# Side-chain replacements in a minibinder against a PilT protein domain-containing protein

The target is a PilT protein domain-containing protein from Gammaproteobacteria.

Target sequence: MYLLDTNVISELRKSGTNRLDQNVRRWAESVSAEHLYLSVITMAELEMGVLSLERRDPQQAMPLRIWLNQVVKTHFQGRILDITQNVASHYAQINVPNRVAVMDGLIAATAMANNLVVVTRNTADFPTVRAINPFEFE

Starting binder sequence: MTEVEKMKEELKQMFKDGYSQDDLKDRATDFSKEVAKRDPKKAKEAYVELYKNTYTESFEHLFKNN

Backbone model:
Amino acid sequence: MYLLDTNVISELRKSGTNRLDQNVRRWAESVSAEHLYLSVITMAELEMGVLSLERRDPQQAMPLRIWLNQVVKTHFQGRILDITQNVASHYAQINVPNRVAVMDGLIAATAMANNLVVVTRNTADFPTVRAINPFEFE
Amino acid sequence: MTEVEKMKEELKQMFKDGYSQDDLKDRATDFSKEVAKRDPKKAKEAYVELYKNTYTESFEHLFKNN
Repeated sequence: MYLLDTNVISELRKSGTNRLDQNVRRWAESVSAEHLYLSVITMAELEMGVLSLERRDPQQAMPLRIWLNQVVKTHFQGRILDITQNVASHYAQINVPNRVAVMDGLIAATAMANNLVVVTRNTADFPTVRAINPFEFE
Repeated sequence: MTEVEKMKEELKQMFKDGYSQDDLKDRATDFSKEVAKRDPKKAKEAYVELYKNTYTESFEHLFKNN
């Protein structure tokens, strides 16, 4: 059971292209879609990215808006995890004695509360939970 | 079959033939430009529908048992 970080779900958008990382493709081919989850924090980060591009170049942003609203939200329906009271408790534990970046800490806490492995390009950002890097998958 | 439905089938065949997502986008853009000469509102709707279809197809076929 996997919790995808923003950099991984953004890479998977390239699935129909030659530009999708070969290691990420092999990792994705090795897992079932129903075992993949997103945090509402990741959804917020994706939305922020789309909103920022919409301000700069609305025409270039249109494919990303379609992808986020109609592909990601539909495919992960029922598997987008909220920040619950249990997640908040894990988040507090992660931040004592040493603070972590808020967004990474909330993602890590979501993974802890739901017994998920974080899938990210930056495993060093998630020292308190099991994390794997699909860009290094062999 | 409507012209949008014919274009969906053409894009599906291009995907099967190994054309890139950028090639599919370019073809859908060209189609949308032709439709826009007759009906600009329909051109936008057609582009949205065609682009959603190509993303959904490539994403769903990426994972195990799909």

All structures here are modeled, and the effects on binding are estimates that no experiment has tested.

## Tyr51 to Thr, Lys52 to Ala, His61 to Ala

Q: The starting binder cannot be placed reliably on the target. What follows from shrinking these three side chains in its third helix?

A: The variant is predicted to be beneficial and becomes the incumbent, the design to build on. Thr51 meets target Ile66 and Ala52 meets target Gln70, while Ala61 makes no lasting contact. Smaller side chains may let the helices approach, though no single replacement can be credited.

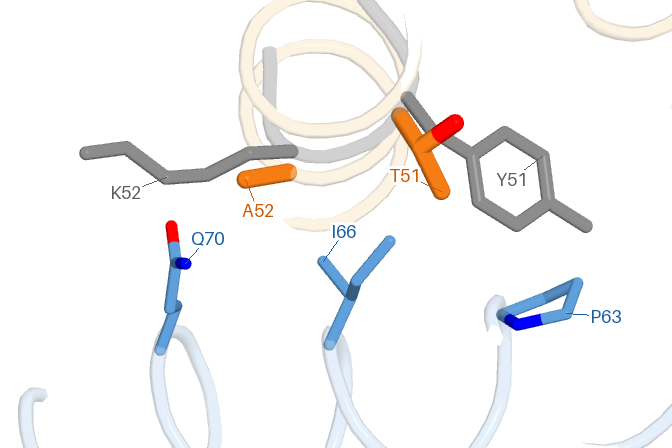
Tyr51 to Thr and Lys52 to Ala (old side chains gray, new orange), with target Pro63, Ile66 and Gln70 in blue. Throughout, dashed lines are the polar contacts of just the one model drawn; some don't hold up in repeat predictions, and the text doesn't count them.

## Phe59 to Leu

Q: Binder Phe59, in helix 3, rests against target Leu12, His75 and Phe76, and its backbone hydrogen-bonds to target Ser15. How does leucine compare?

A: Leucine is predicted to be beneficial and is kept. It retains the backbone bond and touches target Trp67 and His75. Binder Tyr55 gains a hydrogen bond to target Arg13, and binder Phe63 reaches His75, suggesting that a smaller hydrophobe lets its neighbors settle.

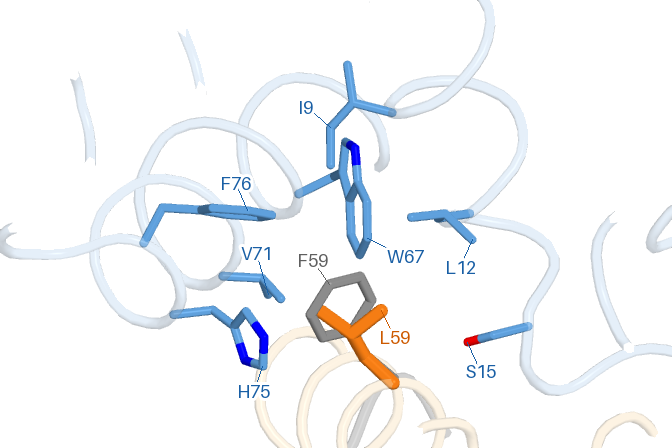
Phe59 to Leu among target Leu12, Ser15, Trp67, His75 and Phe76.

## Gln21 to Arg, Tyr47 to Ile

Q: Binder Gln21, in helix 2, touches target Gly16 and Thr17; binder Tyr47, in helix 3, covers target Met62 and Ile66. What do arginine and isoleucine do?

A: Together they are predicted to be strongly deleterious, and the incumbent stays. The binder's placement becomes uncertain. Arginine may be repelled by target Lys14 and Arg19, or isoleucine may cover too little surface.

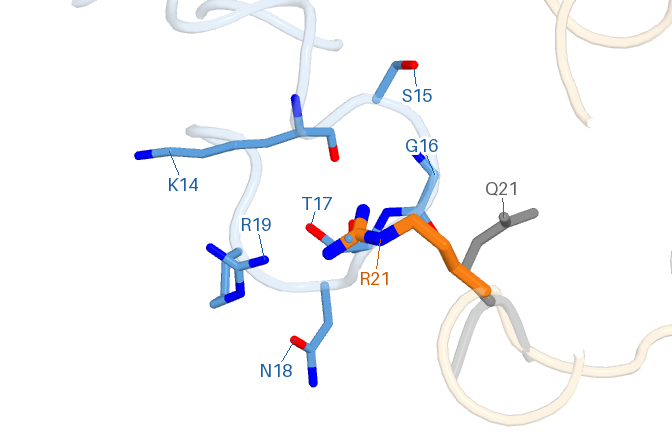
Gln21 to Arg, overlaid on the earlier pose, near target Lys14, Gly16, Thr17 and Arg19.

## Val48 to Glu, Ser58 to Asn

Q: In binder helix 3, Val48 contacts target Ile66 and Ser58 contacts target Ser15. What happens with an acid and an amide there?

A: The pair is predicted to be strongly deleterious and is dropped. No dependable binding mode emerges. Charge beside hydrophobic Ile66 could be costly, but the two effects cannot be separated.

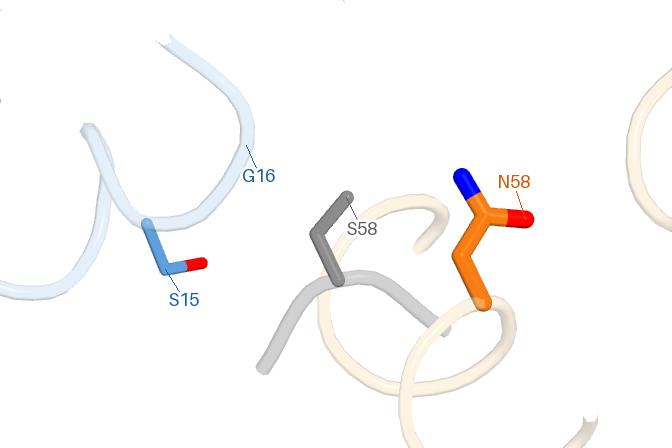
Ser58 to Asn, overlaid on the earlier pose, beside target Ser15 and Gly16.

## Val48 to Glu, Thr56 to Ser

Q: What if the same glutamate, opposite target Ile66, accompanies serine in place of binder Thr56, a helix 3 residue that grazes target Val71?

A: This variant is predicted to be deleterious, so the incumbent remains. Both contacts persist, while binder Tyr55 gains target Pro63 and binder Phe63 loses target His75. A carboxylate probably suits Ile66 less well than valine does.

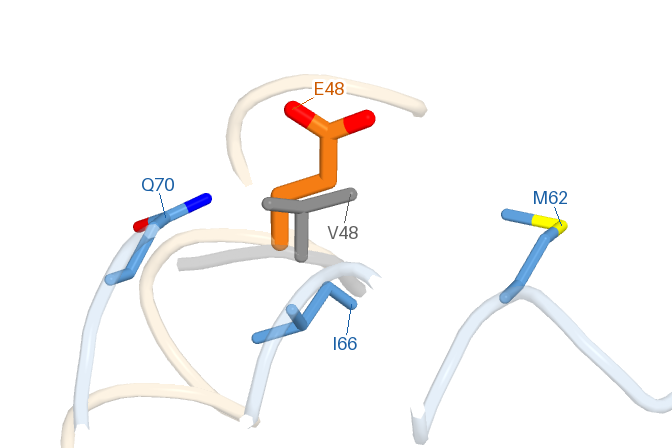
Val48 to Glu near target Met62, Ile66 and Gln70.

## Thr56 to Ser, Ser58 to Asn

Q: Binder Thr56 skims target Val71, and binder Ser58 meets target Ser15. How do their replacements fare without the glutamate?

A: They are predicted to be strongly deleterious and are discarded. The complex is again poorly defined, which casts suspicion on Asn58 in this background.

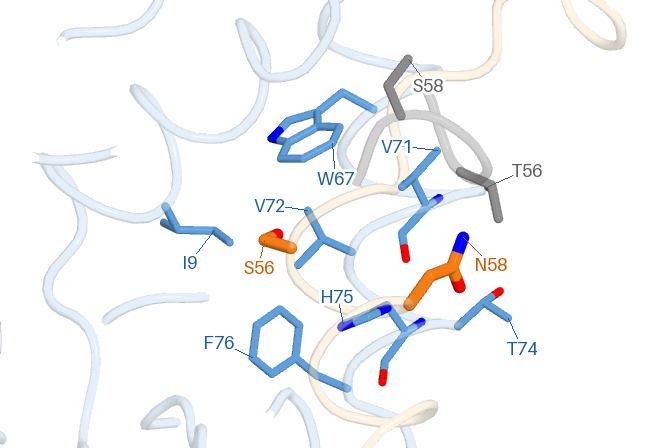
Thr56 to Ser and Ser58 to Asn, overlaid on the earlier pose, with target Trp67, Val71 and His75.

## Phe15 to Leu, Lys44 to Leu, Ser58 to Asn

Q: In the binder, Phe15 (helix 1) has no lasting target contact, Lys44 (helix 3) touches target Met62, and Ser58 touches target Ser15. What does replacing all three bring?

A: The combination is predicted to be strongly deleterious and is set aside. Placement is unreliable once more. Asn58 is the recurring feature, though losing Phe15 might also disturb the binder's fold.

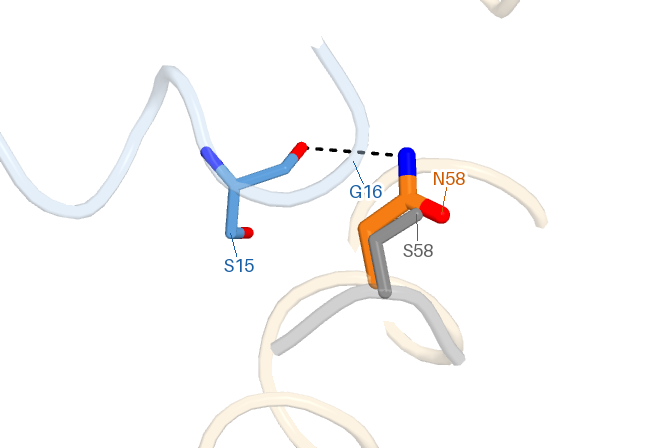
Ser58 to Asn with target Ser15 and Gly16.

## Leu62 to Arg, Phe63 to Met, Asn66 to Gln

Q: Near the binder's C-terminus, Leu62 contacts target Leu20, Arg25 and Ala28; Phe63 contacts target Ala28, Val31, Ala33, Leu36 and His75; and Asn66 hydrogen-bonds to target Ser32. How does this end respond to change?

A: The replacements are predicted to be strongly deleterious, and none is kept. The model finds no trustworthy arrangement. Arg62 would bring positive charge to a largely nonpolar patch beside target Arg25, a plausible cause.

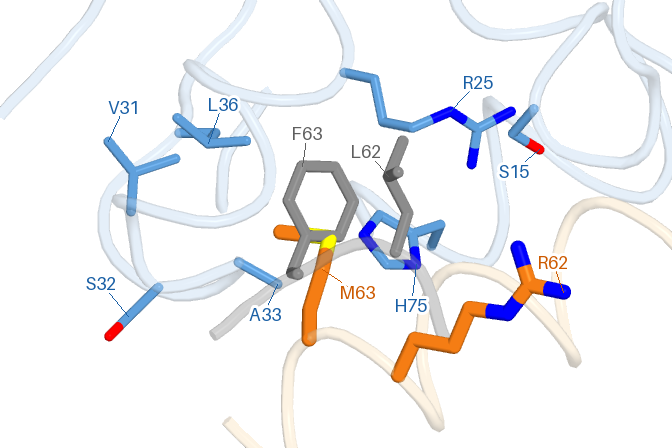
Leu62 to Arg and Phe63 to Met, overlaid on the earlier pose, near target Arg25, Val31 and Leu36.

## Ala52 to Lys, Ser58 to Thr

Q: Binder Ala52 lies against target Gln70, and binder Ser58 against target Ser15. What comes of enlarging both?

A: Doing so is predicted to be strongly deleterious, and the incumbent holds. The binding mode becomes unclear; the restored lysine or the branched threonine may crowd the interface.

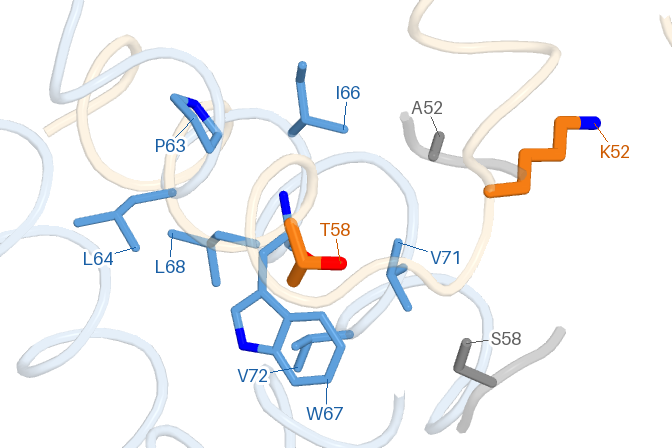
Ala52 to Lys and Ser58 to Thr, overlaid on the earlier pose, with target Ile66, Trp67 and Val71.

## Ala43 to Gly, Thr54 to Ile

Q: Neither Ala43 nor Thr54, in binder helix 3, consistently touches the target. What is the effect of replacing them?

A: The pair is predicted to be beneficial and is carried forward. Neither new residue engages the target. Binder Tyr55 reaches target Pro63, while binder Lys25 approaches the like-charged target Arg13. These contacts do not clearly explain the gain.

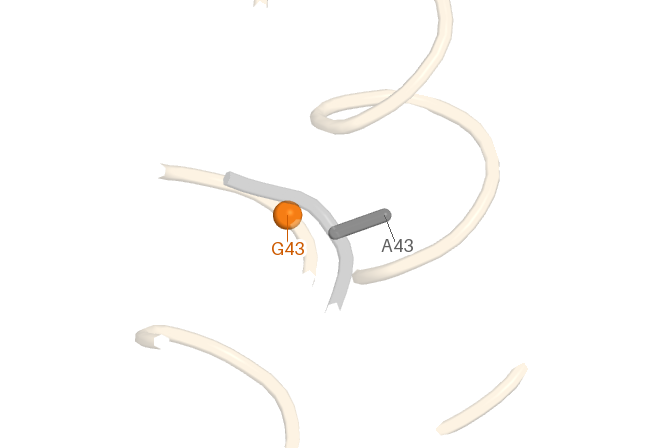
Ala43 to Gly, with no target residue near enough to draw.

## Lys25 to Leu, Ser58 to Asn

Q: Binder Lys25, in helix 2, now sits near target Arg13, and binder Ser58 still touches target Ser15. How do leucine and asparagine fare?

A: This variant is predicted to be beneficial and becomes the incumbent. Leu25 has no persistent target contact. Asn58 touches target Gly16 and bonds through its backbone to Ser15, while binder Gln21 gains hydrogen bonds to the target backbone at Arg13 and Gly16. Relieving repulsion may let this region close up. Given its earlier showings, Asn58 appears to depend on its context.

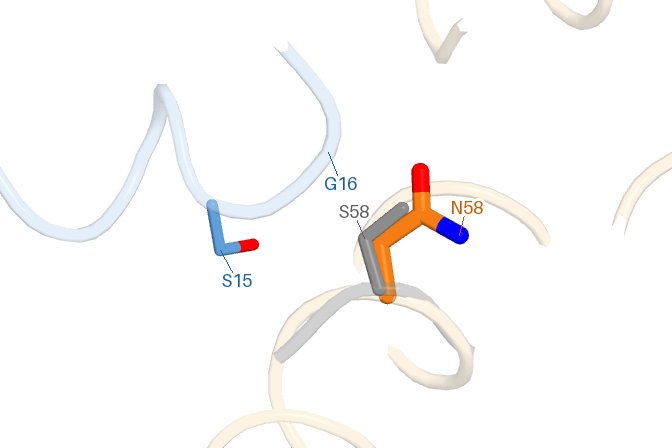
Ser58 to Asn beside target Ser15 and Gly16.

## Gln21 to Asp, Glu60 to Ser, Lys64 to Tyr

Q: In the binder, Gln21 makes those hydrogen bonds, Glu60 in helix 3 brushes target His75, and Lys64 in the tail lies along target Ser30 and Val31. What happens when all three change?

A: The result is predicted to be strongly deleterious and is not adopted. Asp21 lacks glutamine's side-chain bonds, Tyr64 loses Ser30, Ser60 still brushes His75, and binder Asn58 loses its bond to target Ser15. Aspartate is shorter and cannot donate to backbone carbonyls, which probably contributes.

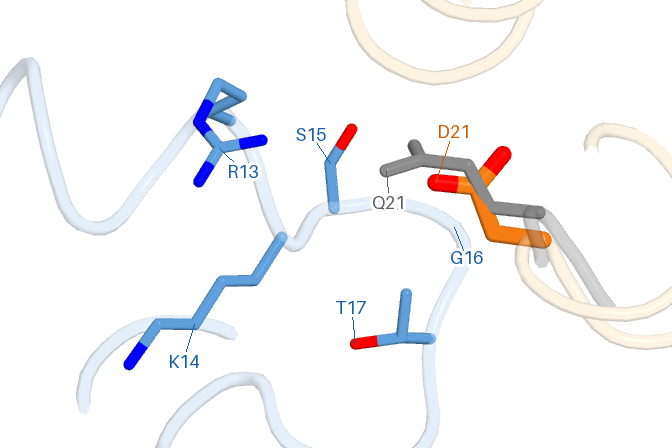
Gln21 to Asp near target Arg13, Gly16 and Thr17.

## Thr51 to Glu, Leu59 to Asn

Q: Binder Thr51 contacts target Ile66, while binder Leu59 contacts target His75 and bonds through its backbone to target Ser15. What do more polar residues do here?

A: They are predicted to be strongly deleterious, leaving the incumbent unchanged. The binder has no well-defined position, perhaps because burying these polar groups costs hydration without supplying new partners.

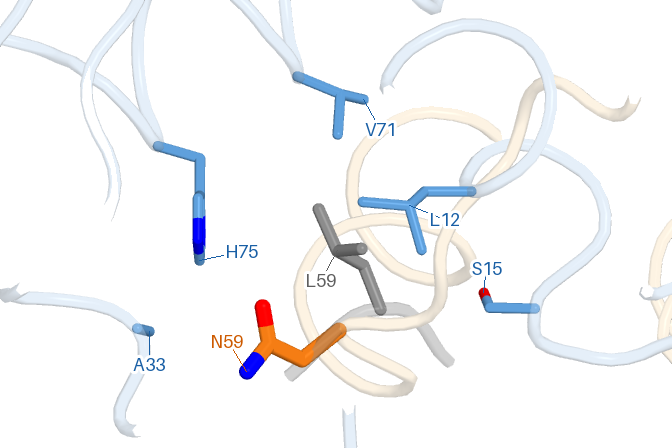
Leu59 to Asn, overlaid on the earlier pose, among target Leu12, Ser15 and His75.

## Asp22 to Glu, Lys64 to Ser

Q: Binder Asp22, in helix 2, forms a salt bridge with target Arg19, and binder Lys64 touches target Ser30 and Val31. What follows from lengthening one and shortening the other?

A: The change is predicted to be deleterious and is dropped. Glu22 keeps the bridge, and Ser64 keeps a backbone bond with Val31 but loses Ser30. Lysine's long chain may provide useful surface contact.

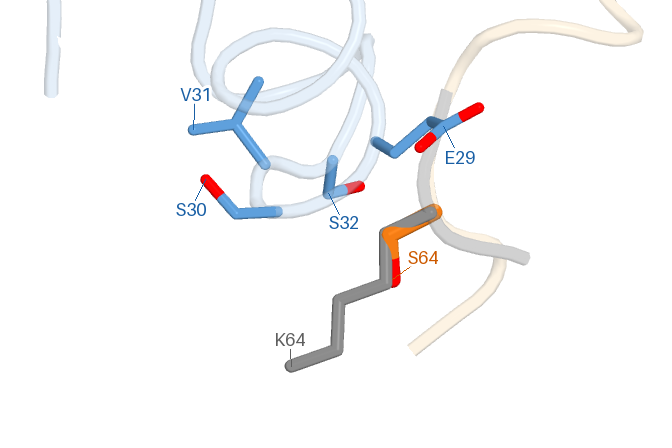
Lys64 to Ser beside target Ser30 and Val31.

## Val48 to Glu, Leu59 to Phe

Q: Binder Val48 meets target Ile66, and binder Leu59 meets target His75. How does glutamate combine with the original phenylalanine?

A: The combination is predicted to be strongly deleterious, so the incumbent stands. Glu48 still touches Ile66, and Phe59 adds target Ile9, Leu12 and Phe76. However, binder Gln21 loses its side-chain hydrogen bonds, and binder Tyr55 no longer rests against target Arg13. The larger ring may fit locally while displacing other parts of the binder.

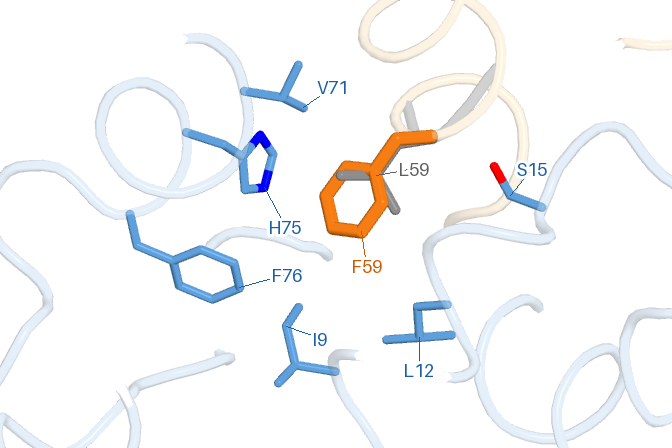
Leu59 to Phe among target Ile9, Leu12, His75 and Phe76.

## Asp22 to Gly, Phe63 to Leu

Q: Binder Asp22 pairs with target Arg19, and binder Phe63 sits among target Ala28, Ala33, Leu36 and His75. What does trimming both do?

A: It is predicted to be strongly deleterious, and neither replacement is kept. The salt bridge disappears and Leu63 misses His75. Binder Lys64 loses its backbone bond with target Val31, and binder Gln21 a bond to target Gly16, although binder Leu62 gains target Glu29. Both helix 2 and the tail seem to loosen.

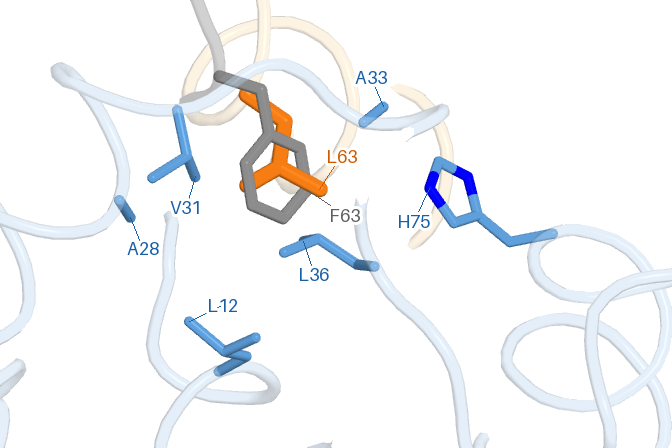
Phe63 to Leu among target Ala28, Ala33, Leu36 and His75.

## Thr56 to Ser, Glu60 to Gln

Q: Binder Thr56 lightly touches target Val71, and binder Glu60 lightly touches target His75. How do serine and glutamine compare?

A: The variant is predicted to be beneficial and takes over as incumbent. Ser56 hydrogen-bonds to His75, while Gln60 only grazes it. That bond may explain the gain, but earlier Ser56 variants fare poorly, so the surrounding sequence probably matters.

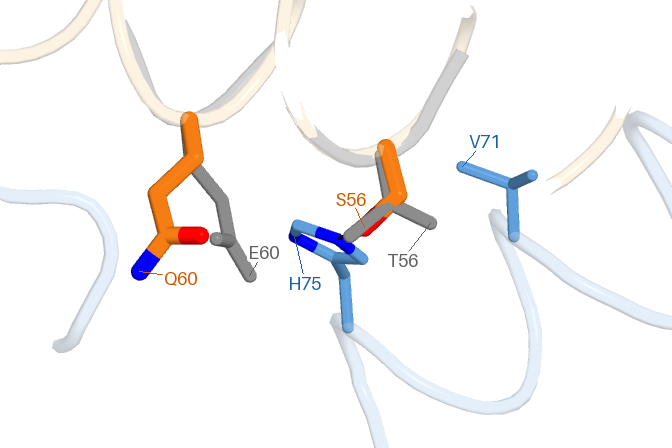
Thr56 to Ser and Glu60 to Gln near target Val71 and His75.

## Gln21 to Tyr, Lys64 to Phe

Q: Binder Gln21 bonds to the target backbone at Arg13 and Gly16, and binder Lys64 lies along target Ser30 and Val31. What do aromatic rings do here?

A: They are predicted to be strongly deleterious and are rejected. Tyr21 touches only target Thr17, and Phe64 retains only the backbone bond with Val31. Binder Tyr55 loses its bond to Arg13, and binder Leu59 leaves target Trp67. The rings may be too rigid and bulky for these sites.

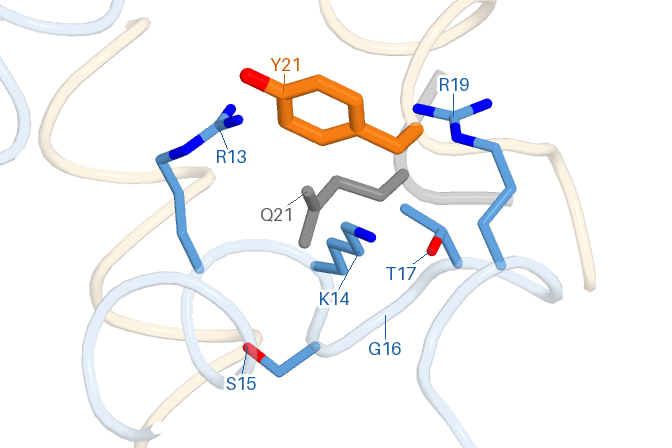
Gln21 to Tyr near target Arg13, Gly16 and Thr17.

## What this target wants from a binder

The best design overall is the incumbent formed by Thr56 to Ser and Glu60 to Gln. It is predicted to be far better than the start, with a confidently modeled interface.

Final binder sequence: MTEVEKMKEELKQMFKDGYSQDDLLDRATDFSKEVAKRDPKKGKEAYVELTANIYSENLQALFKNN

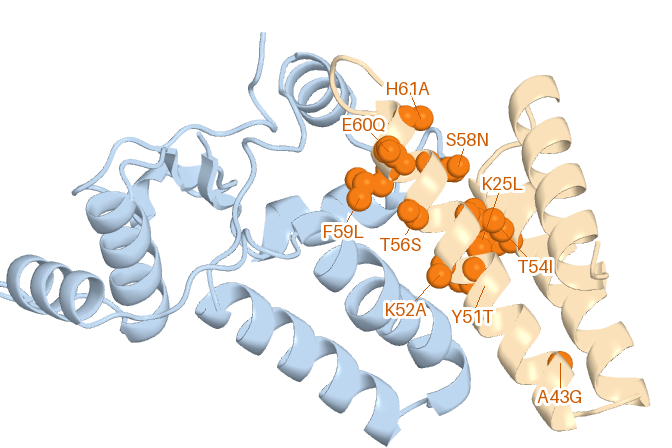
The final complex, with the target pale blue, the binder pale orange and side chains that differ from the start as orange spheres.

Along binder helix 3, the predictions favor uncharged Tyr47, Val48 and Thr51 around target Ile66, and a small Ala52 against target Gln70. Binder Tyr55 supplies a ring against target Pro63, Trp67 and Val71 and a hydrogen bond to target Arg13, while binder Ser56 offers a small hydroxyl to target His75. Leucine is favored over phenylalanine at binder position 59, the only replacement tested alone.

In binder helix 2, the models favor the Gln21 amide for bonding to target backbone and an acid at position 22 for target Arg19. Near the binder's end, hydrophobic Leu62 and aromatic Phe63 cover the patch around target Ala28, and Lys64 pairs its backbone with target Val31.

The predictions disfavor variants with glutamate facing target Ile66, positive charge near target Arg13 or Arg25, asparagine at binder position 59, or aromatics at binder positions 21 and 64. These lessons come from combined replacements and, as binder Ser56 and Asn58 suggest, may shift with the rest of the sequence.